Client: What surface does this minibinder cover on the positive regulator of CheA protein activity from Sandaracinus amylolyticus?

The target is: MGQQVVRFRVATAQLAIAAEHVDEIVPCDAPTIVPGVPAHVAGIVAVRGDAVPLLDLRIFLGLGDAVRSEDREPRVLVVRAAGYRVGLICDVVVGVRAIDEESLAPPASVQPPELREHAQAQLDLGDAIAVVLDVERMLEAARA

The 64-residue starting binder is: SLSIAEKIAIAEREIAILERQIAETKENGGESPAGKREIRRLENRKGATAFLLAVLQDVQAKMQ

Predicted starting complex, target first:
């Protein structure tokens, strides 16, 4: 039985997270700003009545500030790791995909370095190469 | 407007309340489907508050 990932895109980056970390995918409402926090903490949104902090991966992973997704509304990928629950702002959520471990490779060639720092693996999806994020390490770092 | 320290205190209190509610739910029917849903709901709120608390604590530490 294979593992599942959620594939998504931020800027030009193809990204993936193990599905076990993903609670839900919701539309991206305008966040309430929290003054004084790092820029990559975009604010707080309500998800089913709970205040959920948002992480701006363009900023945190060094992926640029340009909006490229003209055909879809942004989504929030609500993830759980490291005892935290955080919403990731995505330009496109592609879908859930079953994968085999043979499709995984070390993330040595990942760019930029900010993304590579939080990469667990590269994943060959046939039609693209995606970066699998180490969500636990990423969320631990993003609080700073 | 609330100070960083006041925001931290509020988040800490919220986490303590949620931990107590989780423990109480586990003792009182936590194995039932309804109990499991309630525990998940409380843990969701705790996890979100925990990240915000960690961010605020880091901000406060950097102010020194």
């Amino acid at each position: 039985m294979g593992q599942q990932v959620v594939r998504f895109r931020v800027a030009t980056a193809q990204l993936a997270i193990a599905a076990e970390h993903v609670d839900e995918i919701v539309p991206c409402d305008a966040p309430t700003i929290v003054p004084g926090v790092p820029a990559h903490v975009a604010g707080i949104v309500a998800v089913r009545g709970d205040a959920v902090p948002l992480l701006d991966l363009r900023i945190f992973l060094g992926l640029g500030d340009a909006v490229r997704s003209e055909d879809r509304e942004p989504r929030v990928l609500v993830v759980r790791a490291a005892g935290y629950r955080v919403g990731l702002i995505c330009d496109v959520v592609v879908g859930v995909r079953a994968i085999d471990e043979e499709s995984l490779a070390p993330p040595a060639s990942v760019q930029p370095p900010e993304l590579r720092e939080h990469a667990q693996a590269q994943l060959d999806l046939g039609d693209a190469i995606a970066v699998v994020l180490d969500v636990e390490r990423m969320l631990e770092a993003a609080r700073a | 407007s609330l100070s960083i320290a006041e925001k931290i205190a509020i988040a800490e209190r919220e986490i303590a309340i949620l931990e107590r509610q989780i423990a109480e739910t586990k003792e009182n029917g936590g194995e039932s489907p309804a109990g499991k849903r309630e525990i998940r709901r409380l843990e969701n709120r705790k996890g979100a508050t925990a990240f915000l608390l960690a961010v605020l604590q880091d901000v406060q530490a950097k102010m020194q």

Consultant: It covers a largely nonpolar patch of strands, loops and a helix, bordered by charged residues, mainly using its second helix. All structures and outcomes here are computed predictions, plausible but unverified by measurement.

Client: Is the binder with Phe51Val and Lys62Glu expected to keep, gain or lose binding?

Consultant: It likely loses a great deal, with no reliable placement on the target. In the second helix, binder Phe51 originally nestles among target Pro53, Tyr84, Val86, Ala142 and Arg143, while binder Lys62 only grazes target Ala144. Valine may underfill that pocket, but neither mutation is tested alone.

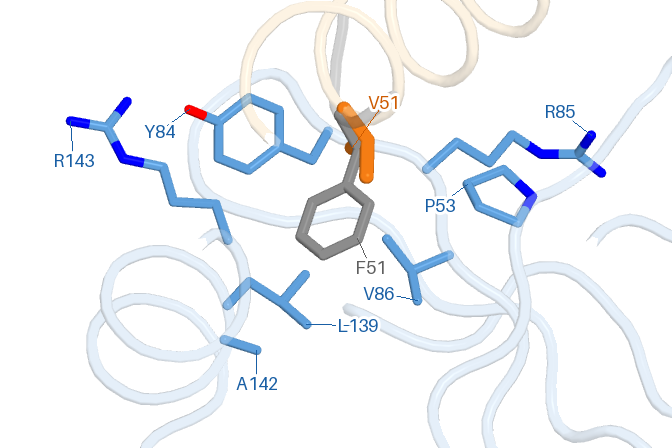
Phe51Val is overlaid on the earlier pose, with the old side chain gray, the new one orange, and target residues including Pro53 and Tyr84 blue. Throughout, dashed lines are the polar contacts of just the one model drawn; the text counts only contacts that most of the models share.

Client: Does the Arg45Lys and Phe51Leu candidate retain less affinity than the running best, still the starting design?

Consultant: Yes, far less is predicted, and its position is uncertain. Lysine may weaken the salt bridge from binder Arg45 to target Asp50, while leucine lacks the broad ring that occupies the pocket.

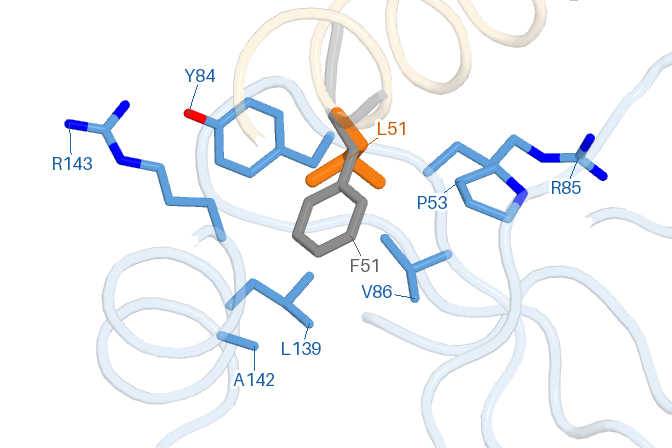
Phe51Leu is overlaid on the earlier pose near target Pro53, Tyr84 and Val86.

Client: What happens to binding with Asp58Tyr?

Consultant: It likely drops sharply, leaving no dependable pose. Binder Asp58 rests against Ala144, the target's last residue, where a bulky ring may not fit.

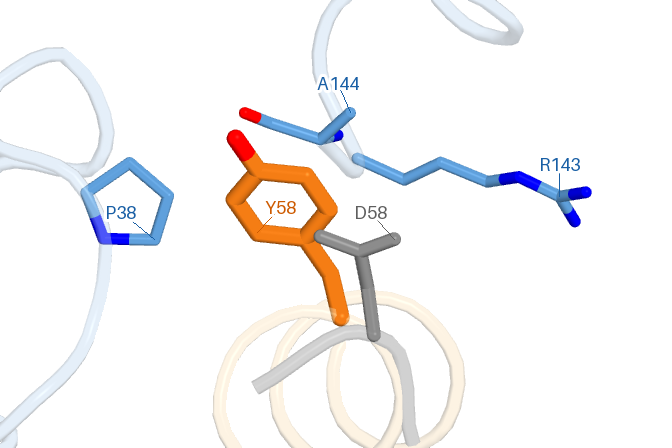
Asp58Tyr is overlaid on the earlier pose near target Pro38, Arg143 and Ala144.

Client: Should I expect Phe51Leu with Val59Leu to keep, gain or lose binding?

Consultant: Expect a large loss, with no clear docking position. Binder Val59 only brushes the target loop from Gly36 to Pro38. Removing the ring at binder position 51 is again a plausible cause, though the longer Leu59 could contribute.

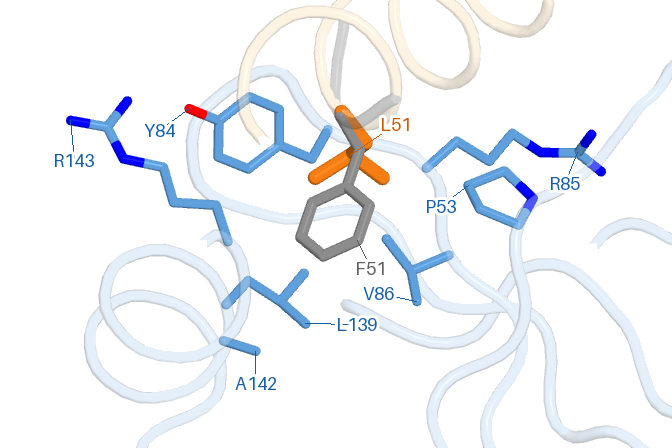
Phe51Leu is overlaid on the earlier pose near target Tyr84, Leu139 and Arg143.

Client: Does Arg40Gly with Asp58Ser retain less affinity than the running best?

Consultant: No, it is predicted to hold more, and both mutations carry forward. Binder position 40 has no lasting target contact either way, while Ser58 only skims target Arg143 and Ala144. A small, neutral residue may suit the target's chain end, but the credit cannot be divided.

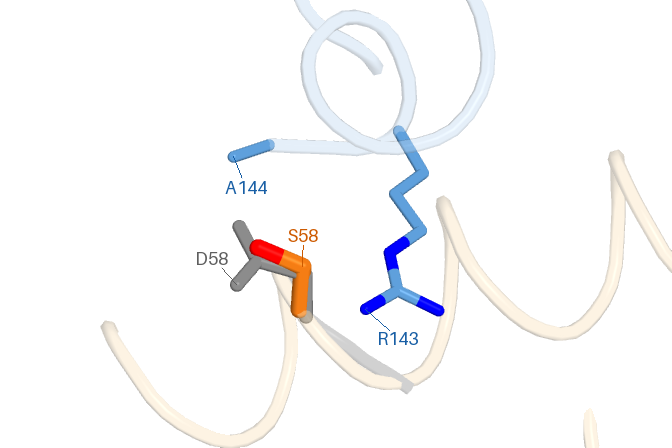
Asp58Ser is shown beside target Arg143 and Ala144.

Client: What does Ser32Thr do to binding?

Consultant: Binding likely stays put. Neither side chain engages the target from this binder loop, and serine remains.

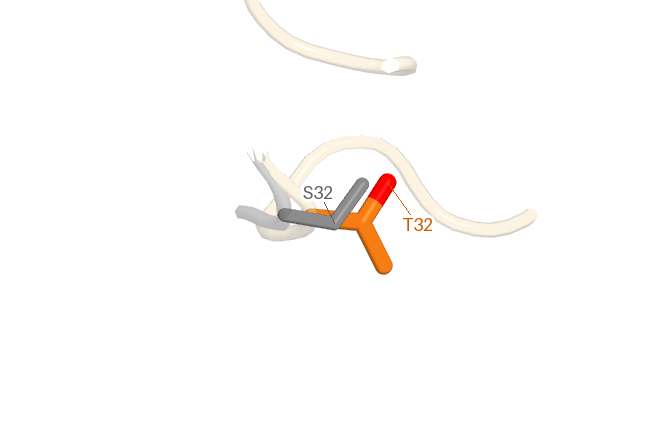
Ser32Thr is shown with no target residue near enough to draw.

Client: Is Ala50Met with Val55Trp expected to keep, gain or lose binding?

Consultant: It likely loses heavily, and cannot be placed reliably. Binder Ala50 lies against target Tyr84, and binder Val55 against target Val37, Val41 and Arg143. Enlarging either may crowd an already close fit.

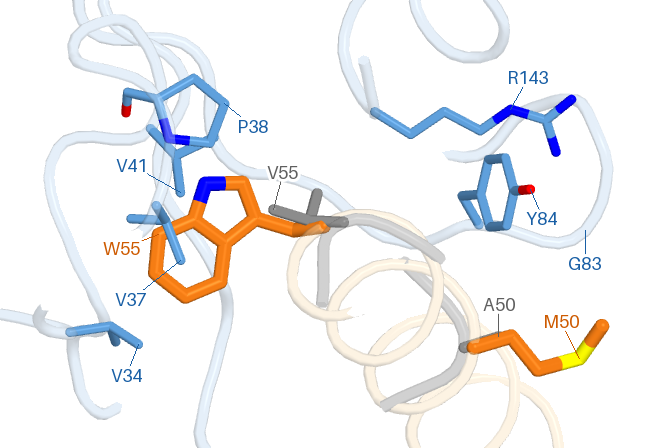
Val55Trp and Ala50Met are overlaid on the earlier pose near target Val37, Val41 and Tyr84.

Client: Does the Arg41Lys candidate retain less affinity?

Consultant: No, about the same is predicted, so arginine stays. Its glancing contact with target Asp50 disappears with lysine, suggesting that it matters little.

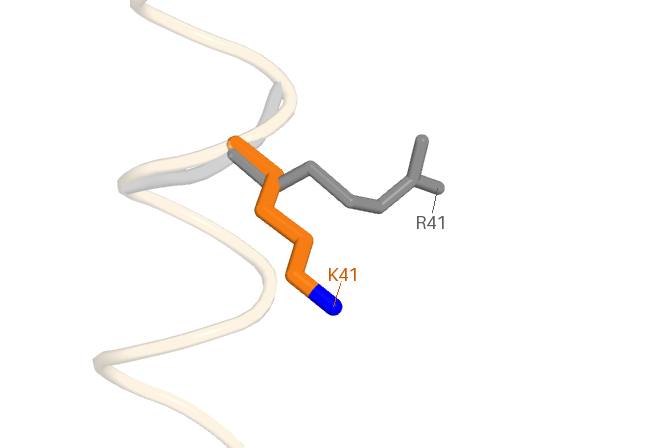
Arg41Lys is shown with no target residue within drawing range.

Client: What happens to binding with Gly47Ser?

Consultant: It likely goes up, making this the running best. Serine keeps glycine's backbone hydrogen bond to the backbone of target Arg85, adds a hydrogen bond to the backbone of target Gly83, and fits against target Tyr84 and Arg85. Binder Arg45 also settles against target Asp50. The small hydroxyl side chain seems to secure the helix beside this strand.

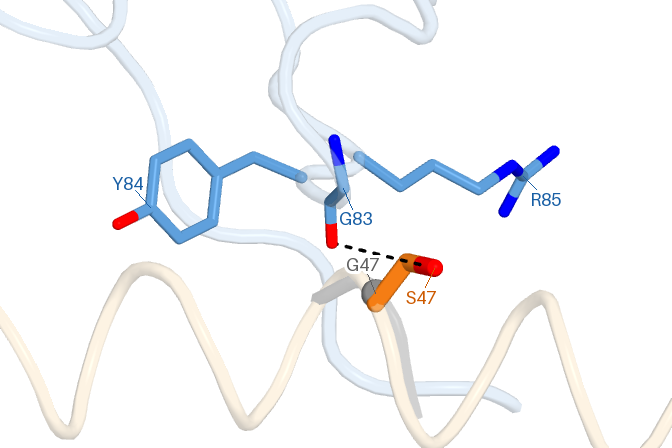
Gly47Ser is shown beside target Gly83, Tyr84 and Arg85.

Client: Would Phe51Asn with Ser58Leu keep, gain or lose binding?

Consultant: It likely loses a lot, and the binder sits differently. Asn51 touches target Pro53 and Arg85, hydrogen bonding to the latter's backbone, but gives up the rest of the pocket. Binder position 58 shifts from target Arg143 and Ala144 to Phe60, Ala141 and Ala142. A polar amide probably suits the oily pocket poorly, though leucine may also drive the shift.

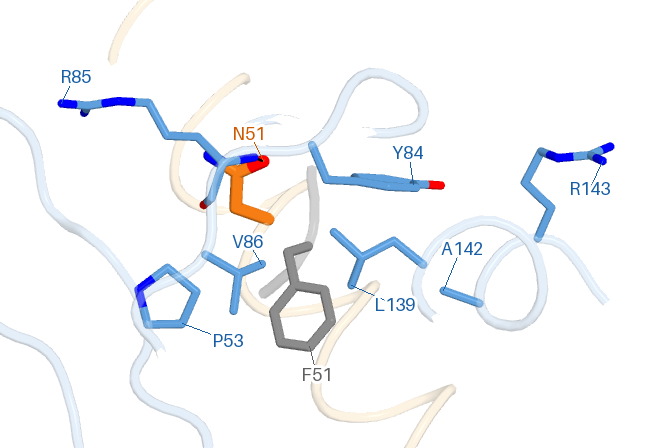
Phe51Asn is shown with target Pro53, Tyr84 and Arg85.

Client: Does Asn44Asp retain less affinity than the running best?

Consultant: No, modelled affinity is about level, and asparagine stays. Both lean on target Arg85. Aspartate forms a salt bridge with target Arg80 but approaches the negative target Asp23, so attraction and repulsion may cancel.

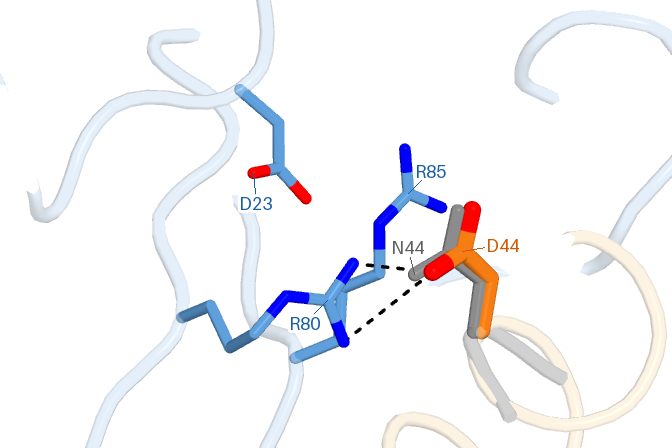
Asn44Asp is shown among target Asp23, Arg80 and Arg85.

Client: How does binding respond to Asn44Ser with Lys62His?

Consultant: It likely falls steeply. Binder Ser44 still meets target Arg85, and position 62 loses only a faint touch on target Ala144. Binder Val55 and Ser58 even gain contact with target Pro38 and Ala144, respectively. The contacts do not explain this loss.

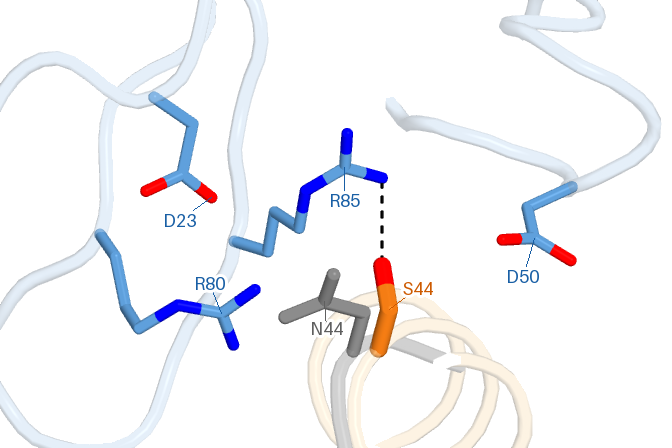
Asn44Ser is shown among target Asp23, Asp50, Arg80 and Arg85.

Client: Is Lys7Met with Ala48Glu likely to keep, gain or lose binding?

Consultant: A large loss is likely, with no trustworthy pose. Lys7, in the binder's first helix, hydrogen bonds to the backbone of target Pro35, which methionine's side chain cannot reproduce. Binder Ala48 lightly touches target Ala51, Val52, Pro53 and Arg85, where glutamate may bury a charge. Either could be responsible.

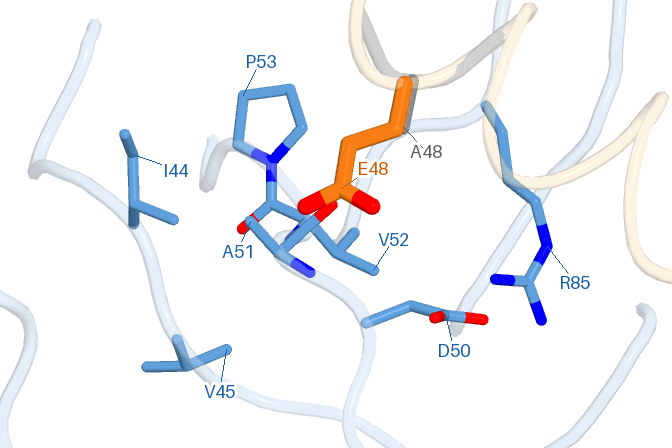
Ala48Glu is overlaid on the earlier pose near target Ala51, Val52 and Pro53.

Client: Does the Ser47Tyr candidate retain less affinity?

Consultant: No, it is predicted to retain about the same, so serine stays. Tyrosine keeps the backbone bond to target Arg85 and trades the hydrogen bond to target Gly83 for packing that reaches target Arg80, apparently an even exchange.

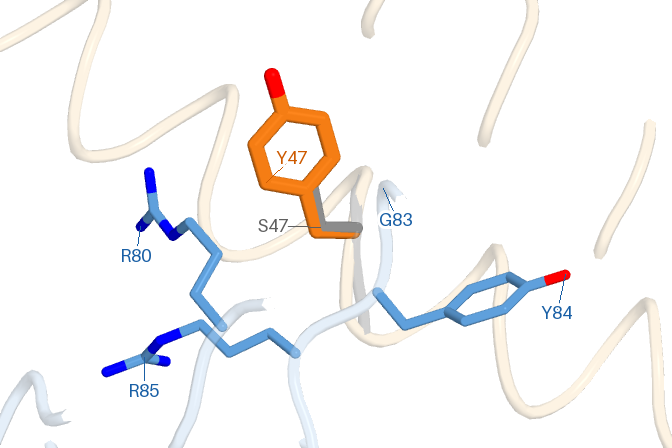
Ser47Tyr is shown beside target Arg80, Gly83, Tyr84 and Arg85.

Client: What happens to binding with Phe51Trp and Leu56Phe?

Consultant: It likely rises, and both join the running best. Binder Trp51 keeps phenylalanine's contacts, reaches target Val41 and Leu139, and hydrogen bonds to the latter's backbone, presumably through its ring NH. Binder Phe56 covers target Val34 and Val37, where leucine only grazes Val37. Binder Leu52 gains contact with target Ile44, while binder Ala54 leaves target Tyr84. Both larger rings may fill nonpolar space better, but their shares are unresolved.

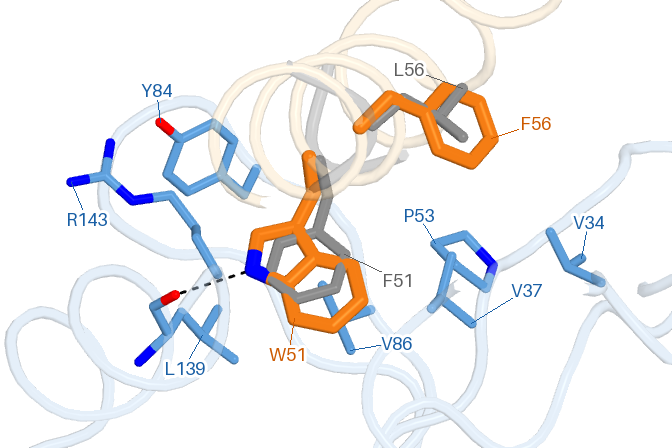
Phe51Trp and Leu56Phe are shown with target Val34, Val37, Tyr84 and Leu139.

Client: Is Phe56Val expected to keep, gain or lose binding?

Consultant: It likely loses binding, so phenylalanine stays. Valine lets go of target Val34 and scarcely reaches Val37, suggesting that this loop rewards a larger nonpolar side chain.

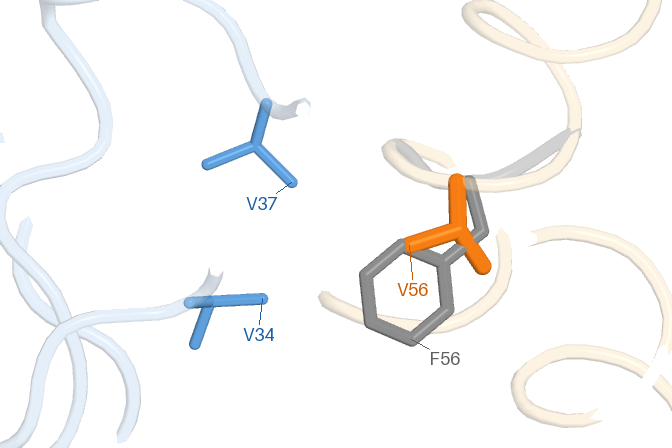
Phe56Val is shown beside target Val34 and Val37.

Client: Does Ser47Gly with Leu52Phe retain less affinity than the running best?

Consultant: Yes, far less is predicted, with no convincing placement. Glycine removes the hydroxyl near target Gly83, and phenylalanine may be too bulky where binder Leu52 meets target Ile44. Earlier designs dock with Gly47, which casts suspicion on Phe52 without isolating it.

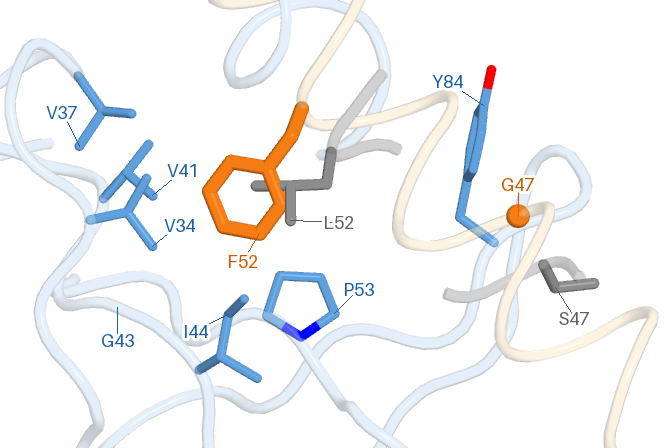
Leu52Phe and Ser47Gly are shown with target Val41, Ile44, Pro53 and Tyr84.

Client: Which design comes out best overall?

Consultant: The one carrying Arg40Gly, Gly47Ser, Phe51Trp, Leu56Phe and Asp58Ser. Its predicted binding is far better than the start's, and its interface is modelled with confidence.

Its sequence is: SLSIAEKIAIAEREIAILERQIAETKENGGESPAGKREIGRLENRKSATAWLLAVFQSVQAKMQ

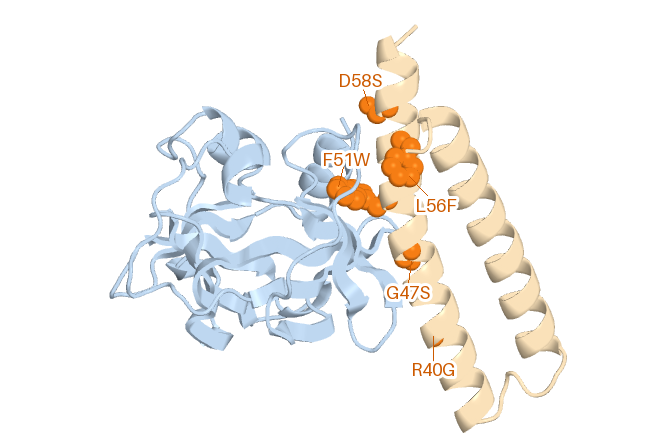
The final complex shows the target in pale blue and the binder in pale orange, with side chains that differ from the start as orange spheres.

Client: What does this target want from a binder?

Consultant: The predictions favor a helix with a large aromatic, preferably tryptophan, at position 51, in the pocket around target Pro53, Tyr84, Val86 and Leu139. They also favor binder Phe56 over target Val34 and Val37, and serine or tyrosine at binder position 47, with its backbone bonded to target Arg85. Binder Lys7 and Asn44 supply supporting hydrogen bonds to target Pro35 and Arg80.

On the binder, they favor keeping Ala48, Ala50, Leu52 and Val55 at their present size, and position 58 small. They disfavor losing the ring at 51, putting charge at 48, or adding bulk at those close-fitting sites, although most of these warnings come from paired mutations.